# Reshaping a nanobody against a bulb-type lectin

A proline sits where a strand of greasy side chains turns into a loop on our target, a bulb-type lectin domain-containing protein from percomorph fish. Its rigid, nonpolar ring marks a site that also includes several acidic side chains.

Target sequence: MSKSFISTNQELRRGDSLVSNNGDCKAVFQDDGNFVLYMLIPVSKWIPVWASNTVGPNPYRLILQADTNLVIYDKTYNPVWASGNYDPKGGHQRMRLTLTDDAKLQVEDDAKPIWCNGCRL

Starting nanobody: QVQLVESGGGLVQAGDSLRLSCAASGRTDRILFQGWFRQAPGKERERVASILMSTGGTDYADSVKGRFTISRDNAKRTLYLQMNTLKPEDTAVYYCAAYRPGRSEYWGQGTQVTVSS

Structure prediction before any mutation:
């Protein structure tokens, strides 16, 4: 069963996805290296509504880090994309990357949104 | 419960511009997604451009990137499609669509755009 979130230090690999609780949205780490948010439009099509724009052979894993950053890495841990939130102290253990029913992809620190895919917080 | 009315279509020459409008009325709260779709004769309906209301994010089909711009005037409840550098292959009926979560989708009746060479 797909989840609507991942927690601190968890990751998505190519082929993995998040699915919103109502089933109308999915965020897919695609085999082409892109991380794409789709909405299910009732004519039975998944329409892309946001992307990381990381098409290529190198993107390998997406990690929600304890420093609050959401980062896509290649296999050798070079960053290829990041949300850009960053607490140098680290130690944030109660975080989620959540896909909401209204098509937000957001990082929550102790249930408080601190980043989203272009939306206003 | 939502009505969508498109306007602004017509016959133009290749290289011309058009601006399509889609006025929304009725229960427009909770609209999550609005977009422009088009259907040429003998072809499947395709997404042209979309805007996600929760983020303001826009997305475009590859065939129109750099030429078309979607925008919305929230006060007028009107969605626009600015179409620049039109080509004959842009000829289609253009539809405005809106989606509310819970399987509620709404479509306009469409407006014809014809681009002659």
């Amino acid at each position: 069963m797909s989840k609507s979130f991942i927690s601190t230090n968890q990751e998505l690999r190519r082929g993995d996805s998040l699915v919103s609780n109502n089933g109308d949205c999915k965020a897919v780490f695609q085999d082409d290296g892109n991380f794409v948010l789709y909405m299910l439009i009732p004519v039975s099509k998944w329409i892309p509504v946001w992307a990381s724009n990381t098409v290529g052979p190198n993107p390998y894993r997406l990690i929600l880090q304890a420093d609050t950053n959401l980062v896509i890495y290649d296999k050798t841990y070079n960053p290829v994309w990041a949300s850009g939130n960053y607490d140098p102290k680290g130690g944030h253990q109660r975080m989620r990357l959540t896909l909401t029913d209204d098509a937000k992809l957001q990082v929550e620190d102790d249930a408080k949104p601190i980043w989203c895919n272009g939306c206003r917080l | 419960q939502v009505q969508l009315v498109e306007s602004g279509g017509g016959l133009v020459q290749a290289g011309d511009s058009l601006r399509l409008s889609c006025a929304a009325s009725g229960r427009t709260d909770r609209i999550l997604f609005q977009g422009w779709f088009r259907q040429a004769p003998g072809k499947e309906r395709e997404r042209v451009a979309s805007i996600l209301m929760s983020t303001g994010g826009t997305d475009y089909a590859d065939s129109v990137k750099g030429r078309f711009t979607i925008s919305r005037d929230n006060a007028k409840r009107t969605l626009y499609l600015q179409m620049n550098t039109l080509k004959p292959e842009d000829t289609a009926v253009y539809y405005c669509a809106a989606y509310r979560p819970g399987r509620s989708e709404y479509w306009g009746q469409g407006t014809q755009v014809t681009v002659s060479s």

All structures and binding outcomes here were computed by a model that judges predicted interfaces, and none was measured. Residues are numbered sequentially along each chain, without an antibody numbering scheme.

The starting binder reached the target with all three binding loops: Leu32 and Phe33 in CDR1, Leu52, Ser54 and Thr55 in CDR2, and Tyr99 and Glu105 in CDR3. A script made each variant from the best design so far, and changes were kept only if the variant came out ahead.

## Variant 1: L32A, F33T, T55N, E105D

The binder's Phe33 lay against the target's hydrophobic Met39, Ile41, Ile47 and Val49. Leu32 touched target Met39 and Asp102, Thr55 met target Cys119, and Glu105 rested on target Pro42.

The variant came out behind in the prediction, and the model could not place it reliably. Shrinking both CDR1 side chains may have removed too much nonpolar surface.

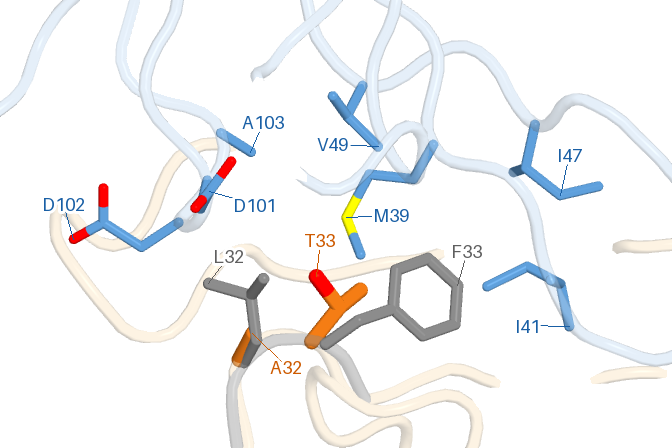
F33T and L32A, overlaid on the earlier pose, with old side chains in gray, new ones in orange, and target residues including Met39, Ile41 and Ile47 in blue. The close-ups each come from a single predicted structure, whose polar contacts are dashed; some don't hold up in repeat predictions, and the text doesn't count them.

## Variant 2: L32R, F33Y, M53L, S104R

Binder Leu32 and Phe33, which shared target Met39, gained a charge and a hydroxyl respectively. The binder's Met53 and Ser104 had no lasting contacts.

These changes were predicted to impair binding. No dependable pose emerged, though polar groups beside the hydrophobic patch are a plausible cause.

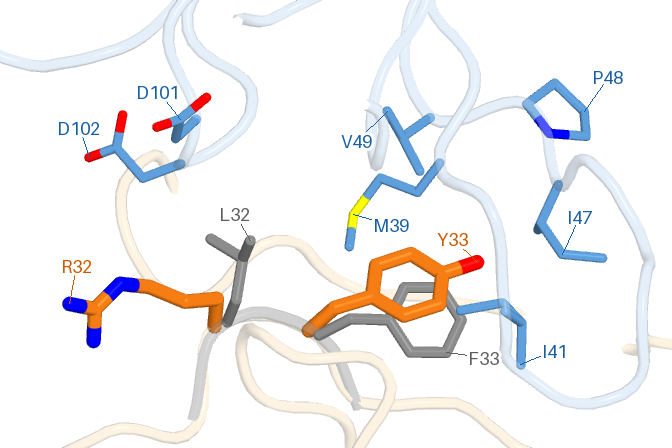
L32R and F33Y, superimposed on the earlier pose near target Met39, Ile47 and Asp102.

## Variant 3: F33Y, L52I, S54R, P101T

In the binder, Phe33 covered the hydrophobic patch, Leu52 touched target Val49 and Ala103, and Pro101 had no steady partner. Ser54 hydrogen-bonded to the backbone of target Asp102 and touched target Lys104.

The result was inferior by the score, with an uncertain pose. Arginine may have fitted poorly in serine's small space beside a lysine.

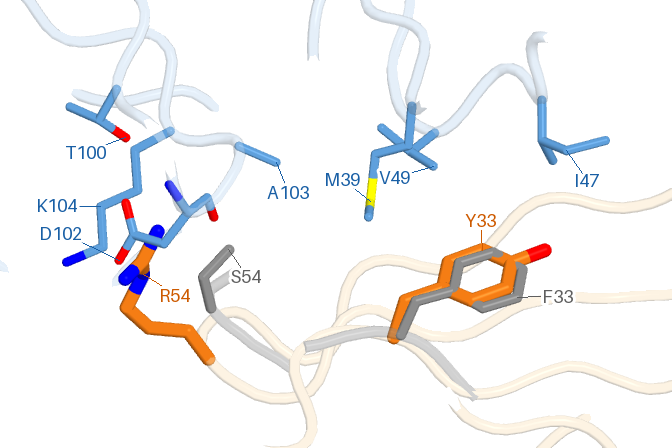
S54R and F33Y, laid over the earlier pose with target Met39, Asp102 and Lys104.

## Variant 4: S50G, L52V, E105M

Binder Ser50 grazed target Pro48, while Leu52 leaned on target Val49 and Ala103, and Glu105 on target Pro42.

By the model, this variant was less likely to bind. Its contacts could not be trusted, but two shorter side chains might have loosened CDR2's fit.

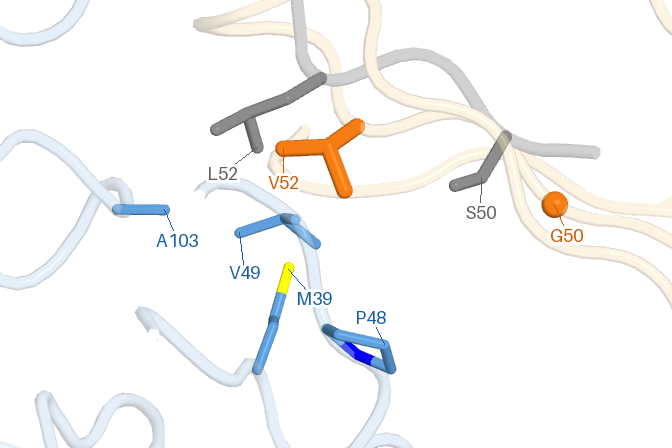
L52V and S50G beside target Pro48, Val49 and Ala103.

## Variant 5: L32E, F33L, L52R, S54N

Charges replaced binder Leu32, next to target Met39 and Asp102, and Leu52, next to target Val49. Phe33 on the hydrophobic patch and the hydrogen-bonding Ser54 changed too.

The modelled interface deteriorated, leaving no clear arrangement. An acid near an aspartate and an arginine against a valine could both be unfavorable.

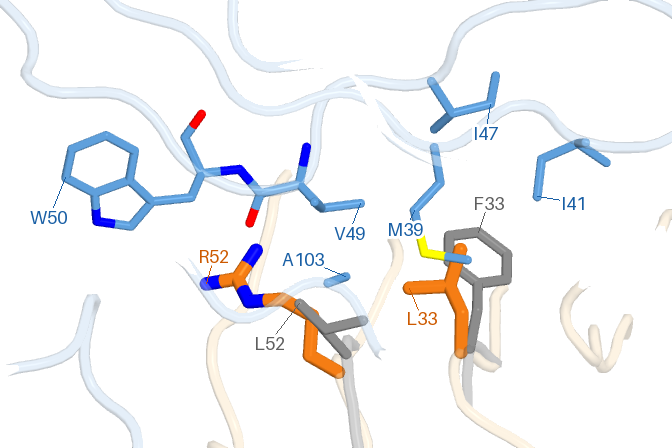
L52R and F33L, overlaid on the earlier pose near target Met39, Ile47 and Val49.

## Variant 6: L32T, Y99W, G102L, E105Q

Binder Tyr99 hydrogen-bonded to target Asp24 and lay against target Met39 and Ile41. The binder's Gly102 also brushed that aspartate, while Leu32 and Glu105 touched target Met39 and Pro42 respectively.

The variant fell behind the starting design and had no reliable pose. Tryptophan lacks tyrosine's hydroxyl, and the extra bulk may have crowded CDR3.

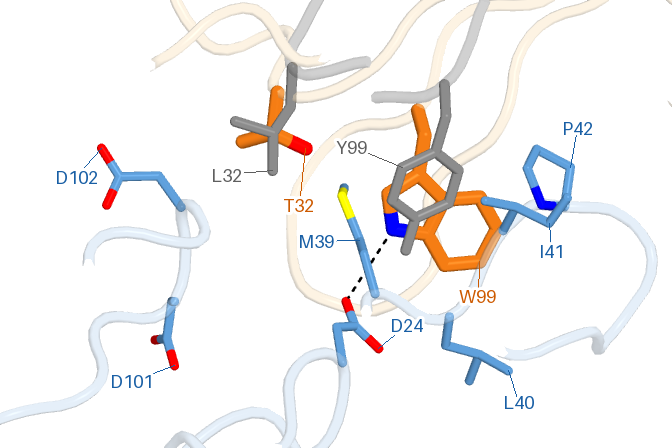
Y99W and L32T with target Asp24, Met39 and Ile41.

## Variant 7: S54T, T55V, Y99R, E105I

These changes replaced the binder's hydrogen-bonding Ser54 and Tyr99, partners of target Asp102 and Asp24, along with Thr55 at target Cys119 and Glu105 at target Pro42.

Predicted binding was impaired. Arginine could in principle pair with an aspartate, but without a trustworthy pose the contacts offered no explanation.

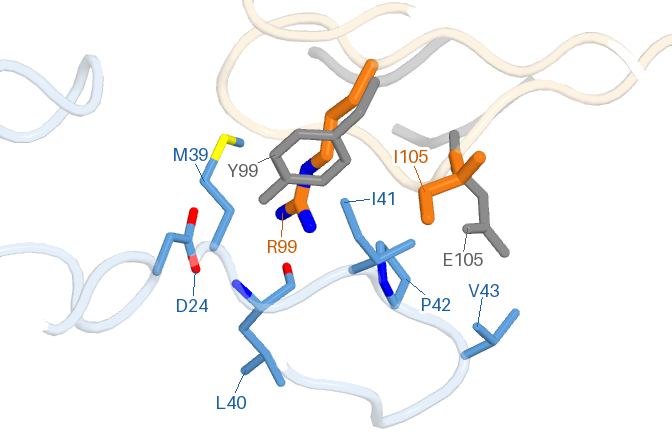
Y99R and E105I, superimposed on the earlier pose beside target Asp24, Ile41 and Pro42.

## Variant 8: L32I, L52G, S54D, Y99H

Binder Leu52 lost the side chain that met target Val49, and Ser54 became acidic beside target Asp102. Leu32 and Tyr99 had both touched target Met39.

This combination scored as inferior, and its placement was unresolved. Glycine may have left a gap over the valine, although no single change can be blamed.

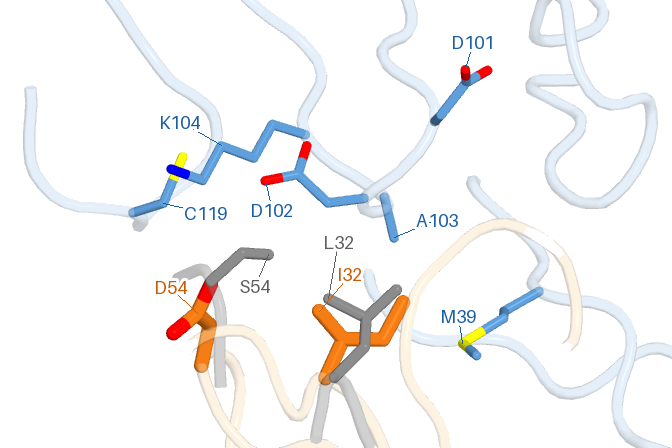
L32I and S54D near target Met39, Asp102 and Lys104.

## Variant 9: L32Y, F33R, T55R, P101H

Arginines replaced binder Phe33, on the hydrophobic patch, and Thr55, at target Cys119. Leu32 had touched target Met39 and Asp102, while Pro101 had no stable contact.

The model judged binding less likely and settled on no convincing pose. Burying a charge where the phenyl ring had been would probably be costly.

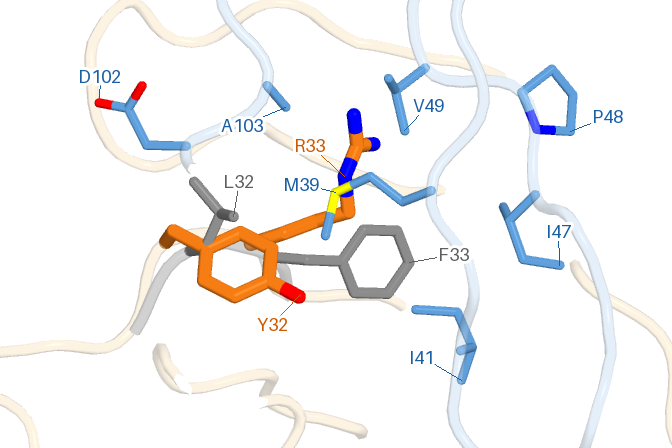
F33R and L32Y, laid over the earlier pose among target Met39, Ile41, Ile47 and Val49.

## Variant 10: S54E, P101T

Of these two binder residues, only Ser54 steadily engaged the target, at Asp102 and Lys104.

The pair came out behind in the prediction, so the starting design remained the best so far. The pose was uncertain, but losing serine's hydrogen bond may have mattered in this arrangement of the complex.

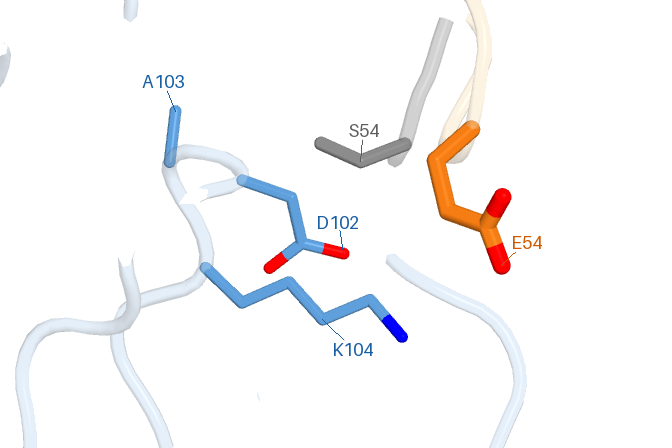
S54E, overlaid on the earlier pose by target Asp102, Ala103 and Lys104.

## Variant 11: T55V, Y99K

Binder Thr55, at target Cys119, traded its hydroxyl for a methyl. Tyr99, which touched target Asp24, Met39 and Ile41, became a flexible, positive lysine.

The modelled interface improved, and both changes were carried forward.

Lys99 formed a salt bridge with target Asp24 and touched target Leu40, while Val55 only skimmed target Val49. The whole binder shifted: its Arg30 paired with target Asp102, and its Phe33 and Phe37 reached target Pro42. Binder Arg47 left target Ile47, Leu52 left target Ala103, and Ser54 lost its hydrogen bond. The new charge pairs and aromatic packing probably outweighed those losses.

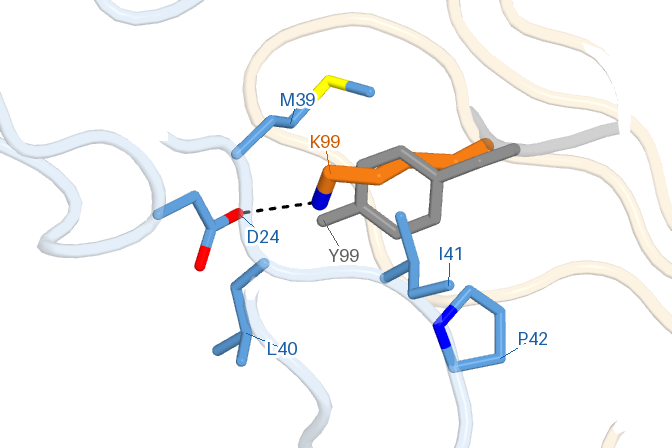
Y99K with target Asp24, Leu40 and Pro42.

## Variant 12: L32Y, F33I, K99F, E105M

In the new pose, binder Phe33 touched target Ile41, Pro42 and Ile47, and Lys99 held target Asp24. Leu32 still met target Met39 and Asp102, and Glu105 target Pro42.

The variant was far inferior by the score and could not be placed with confidence. Phenylalanine cannot form a salt bridge, and losing the ring at position 33 may have added to the cost.

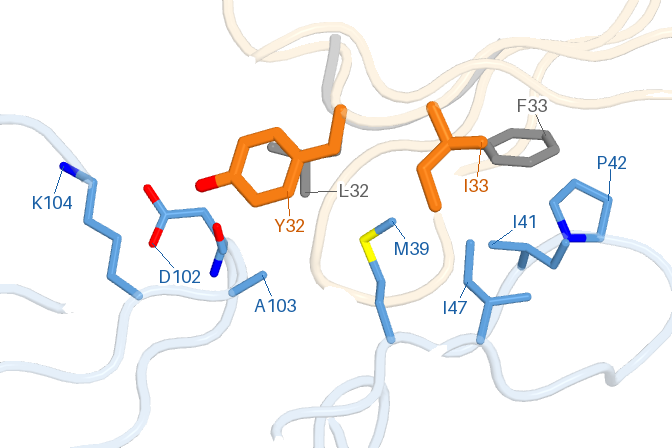
F33I and L32Y, superimposed on the earlier pose near target Met39, Ile41 and Pro42.

## Variant 13: D59E, P101D, G102S, R103E

Binder Pro101 rested on target Asp102. The binder's Gly102 grazed target Asn22 and Asp101, its Arg103 grazed target Asp24, and its Asp59 had no regular partner.

The changes were predicted to impair binding. The binder's new Asp101 sat near the target's own Asp101, and Arg30 lost its salt bridge, although Lys99 gained a hydrogen bond to the backbone of target Leu40. A more negative CDR3 was probably repelled by this acidic surface.

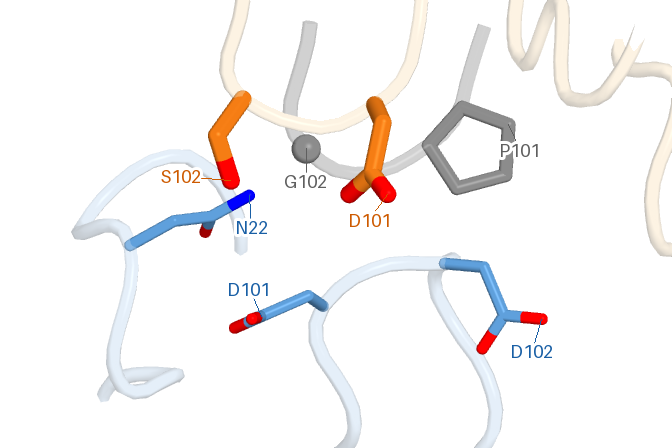
G102S and P101D facing target Asn22, Asp101 and Asp102.

## Variant 14: R30I, F33Q, A97V

Binder Arg30 paired with target Asp102, Phe33 lay on target Ile41, Pro42 and Ile47, and Ala97 just reached the same proline.

The modelled interface deteriorated sharply, with no dependable pose. Removing a salt bridge while putting a polar amide on a greasy surface is a likely explanation.

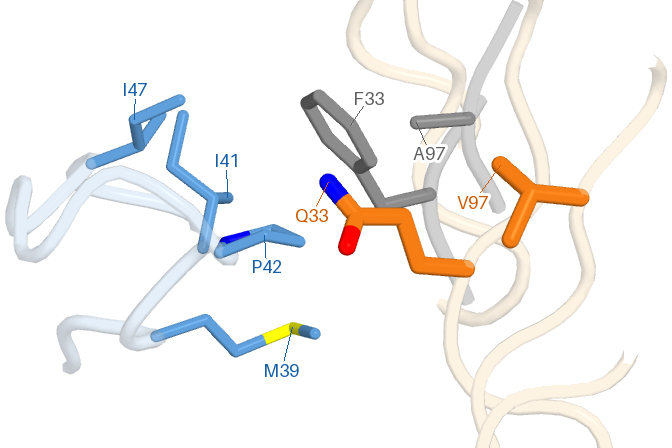
F33Q and A97V beside target Ile41, Pro42 and Ile47.

## Variant 15: L52P, K99F

Binder Leu52 now sat against target Ile47 and Val49, and Lys99 against target Asp24 and Leu40.

By the model, this variant was much less likely to bind, and its contacts were unclear. As in variant 12, the charge at position 99 was gone, but proline could also have distorted CDR2.

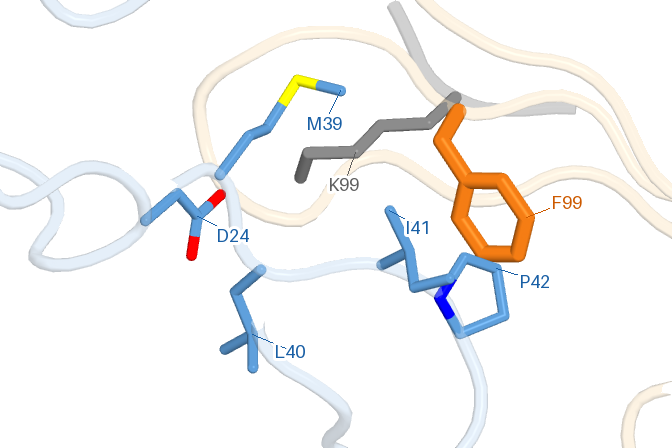
K99F, laid over the earlier pose next to target Asp24 and Leu40.

## Variant 16: D29S, Q34M, S54E

None of the binder's Asp29, Gln34 and Ser54 had a steady target contact at this stage.

The variant came out ahead in the prediction, and all three changes were kept.

Glu54 reached target Cys119, while Ser29 and Met34 made no lasting contact, so the interface explains little of the gain. S54E had also appeared in variant 10, when serine still had a hydrogen bond to lose. Either the shifted pose or the accompanying changes could account for the difference.

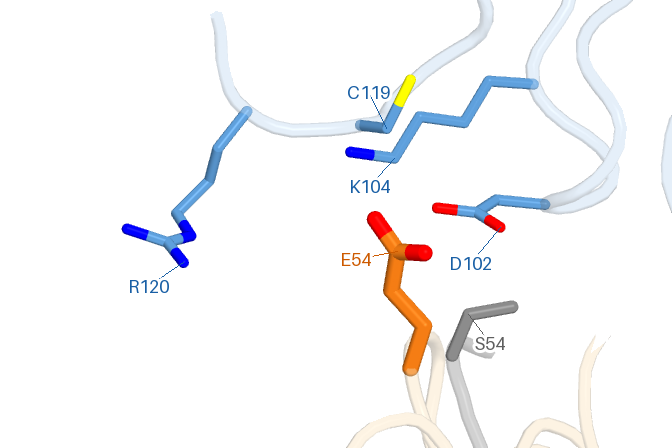
S54E with target Asp102, Lys104 and Cys119.

## Variant 17: L32A, L52I, R100D, P101T

Binder Leu32 touched target Met39 and Asp102, and Leu52 touched target Val49. Pro101 lightly brushed target Asn22, Asp24, Asp101 and Asp102, while Arg100 had no steady partner.

This set was predicted to improve binding greatly, and it became the best design so far.

Binder Thr101 made a backbone hydrogen bond with target Asn22 and settled against target Asp101 and Asp102. Ala32 kept contact with target Asp102, Ile52 stayed on target Val49, and framework Arg47 reached target Ile41. On the other hand, Arg30 lost its salt bridge, Phe33 left target Ile47, and Glu54 met the like-charged target Asp102. Replacing proline may have let CDR3 seat more closely, though no change was tested alone.

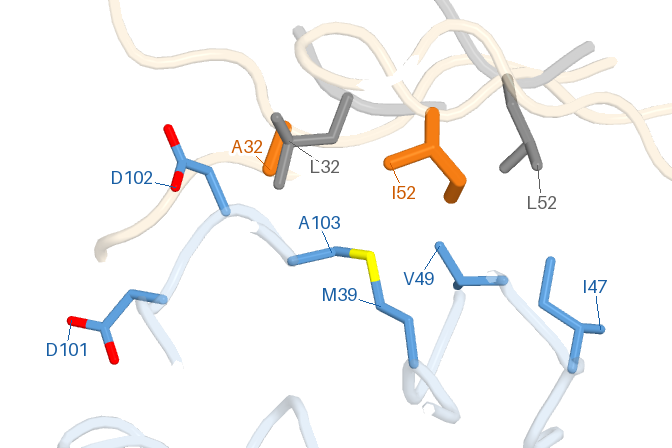
L52I and L32A near target Met39, Val49 and Asp102.

## Variant 18: F33Y, K99R, T101S, R103P

By now the binder's Lys99 and Arg103 both formed salt bridges with target Asp24, and Arg103 and Thr101 both hydrogen-bonded with target Asn22. Phe33 covered target Met39, Ile41 and Pro42.

The variant fell far behind in the prediction. Tyr33 and Arg99 preserved their predecessors' contacts, but Ser101 no longer touched target Asp102, and Pro103 lost both the salt bridge and the hydrogen bond. That makes R103P the leading suspect, without isolating it.

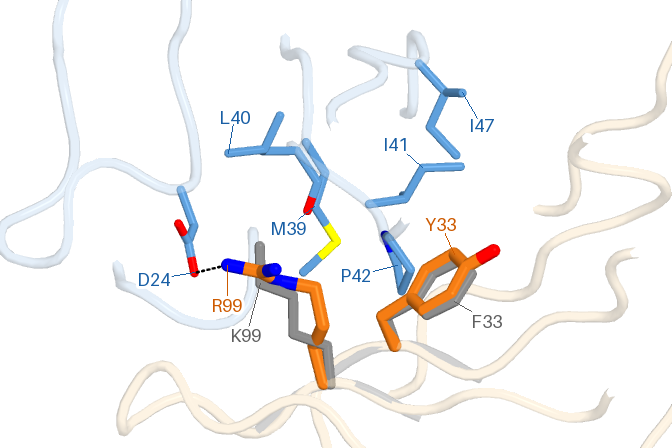
K99R and F33Y with target Asp24, Met39, Ile41 and Pro42.

## Variant 19: A32H, F33I, T101N, R103Q

Binder Ala32 and Thr101 touched target Asp102, Phe33 lay on the strand leading to target Pro42, and Arg103 held target Asn22 and Asp24.

The score was much inferior, and no reliable pose emerged. Neutral glutamine cannot keep arginine's salt bridge, and isoleucine may have covered the strand less well than a ring.

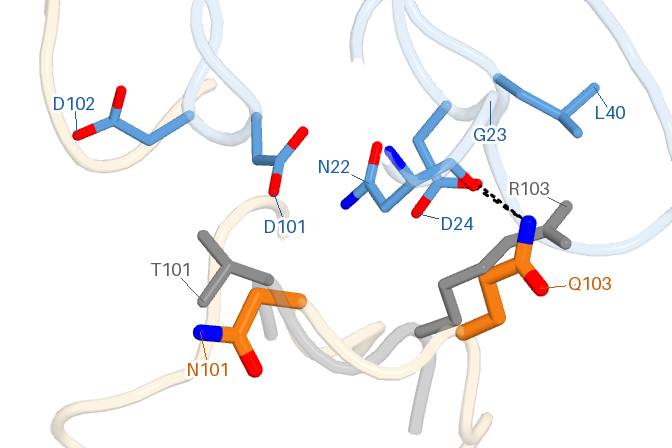
R103Q and T101N beside target Asn22, Asp24 and Asp102.

## What this target wants from a binder

Variant 17 was the best overall, far ahead of the start in the prediction. It carried D29S, L32A, Q34M, L52I, S54E, T55V, Y99K, R100D and P101T.

Final nanobody: QVQLVESGGGLVQAGDSLRLSCAASGRTSRIAFMGWFRQAPGKERERVASIIMEVGGTDYADSVKGRFTISRDNAKRTLYLQMNTLKPEDTAVYYCAAKDTGRSEYWGQGTQVTVSS

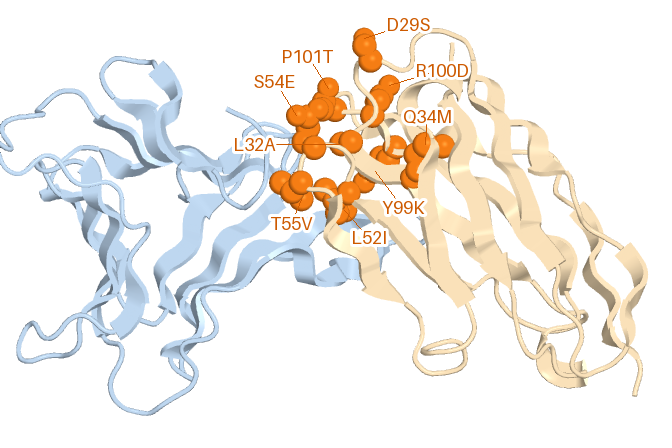
The final complex, with the target in pale blue, the binder in pale orange, and side chains that differ from the start as orange spheres.

The predictions favor positive charge directed at target Asp24, supplied by binder Lys99 and Arg103. These also hydrogen-bonded to the backbones of target Leu40 and Asn22 respectively. Between them, the binder's small, neutral Thr101 fitted against target Asp101 and Asp102.

They also favor aromatic cover for the hydrophobic stretch around target Pro42, provided by binder Phe33 and the framework's Phe37 and Trp107. Aliphatic side chains completed the interface, with binder Ile52 on target Val49 and Val55 against target Lys104, Gly118 and Cys119. At binder position 32, alanine was enough.

The predictions argue against removing the charges at binder positions 99 and 103, placing acids at 101 and 103, or replacing Phe33, since every variant that did so came out behind. Acids were tolerated at binder positions 54 and 100. Because changes always came in groups, these preferences are inferences, and context mattered: L32A, L52I, S54E, T55V and P101T each appeared in an inferior variant before joining a superior one.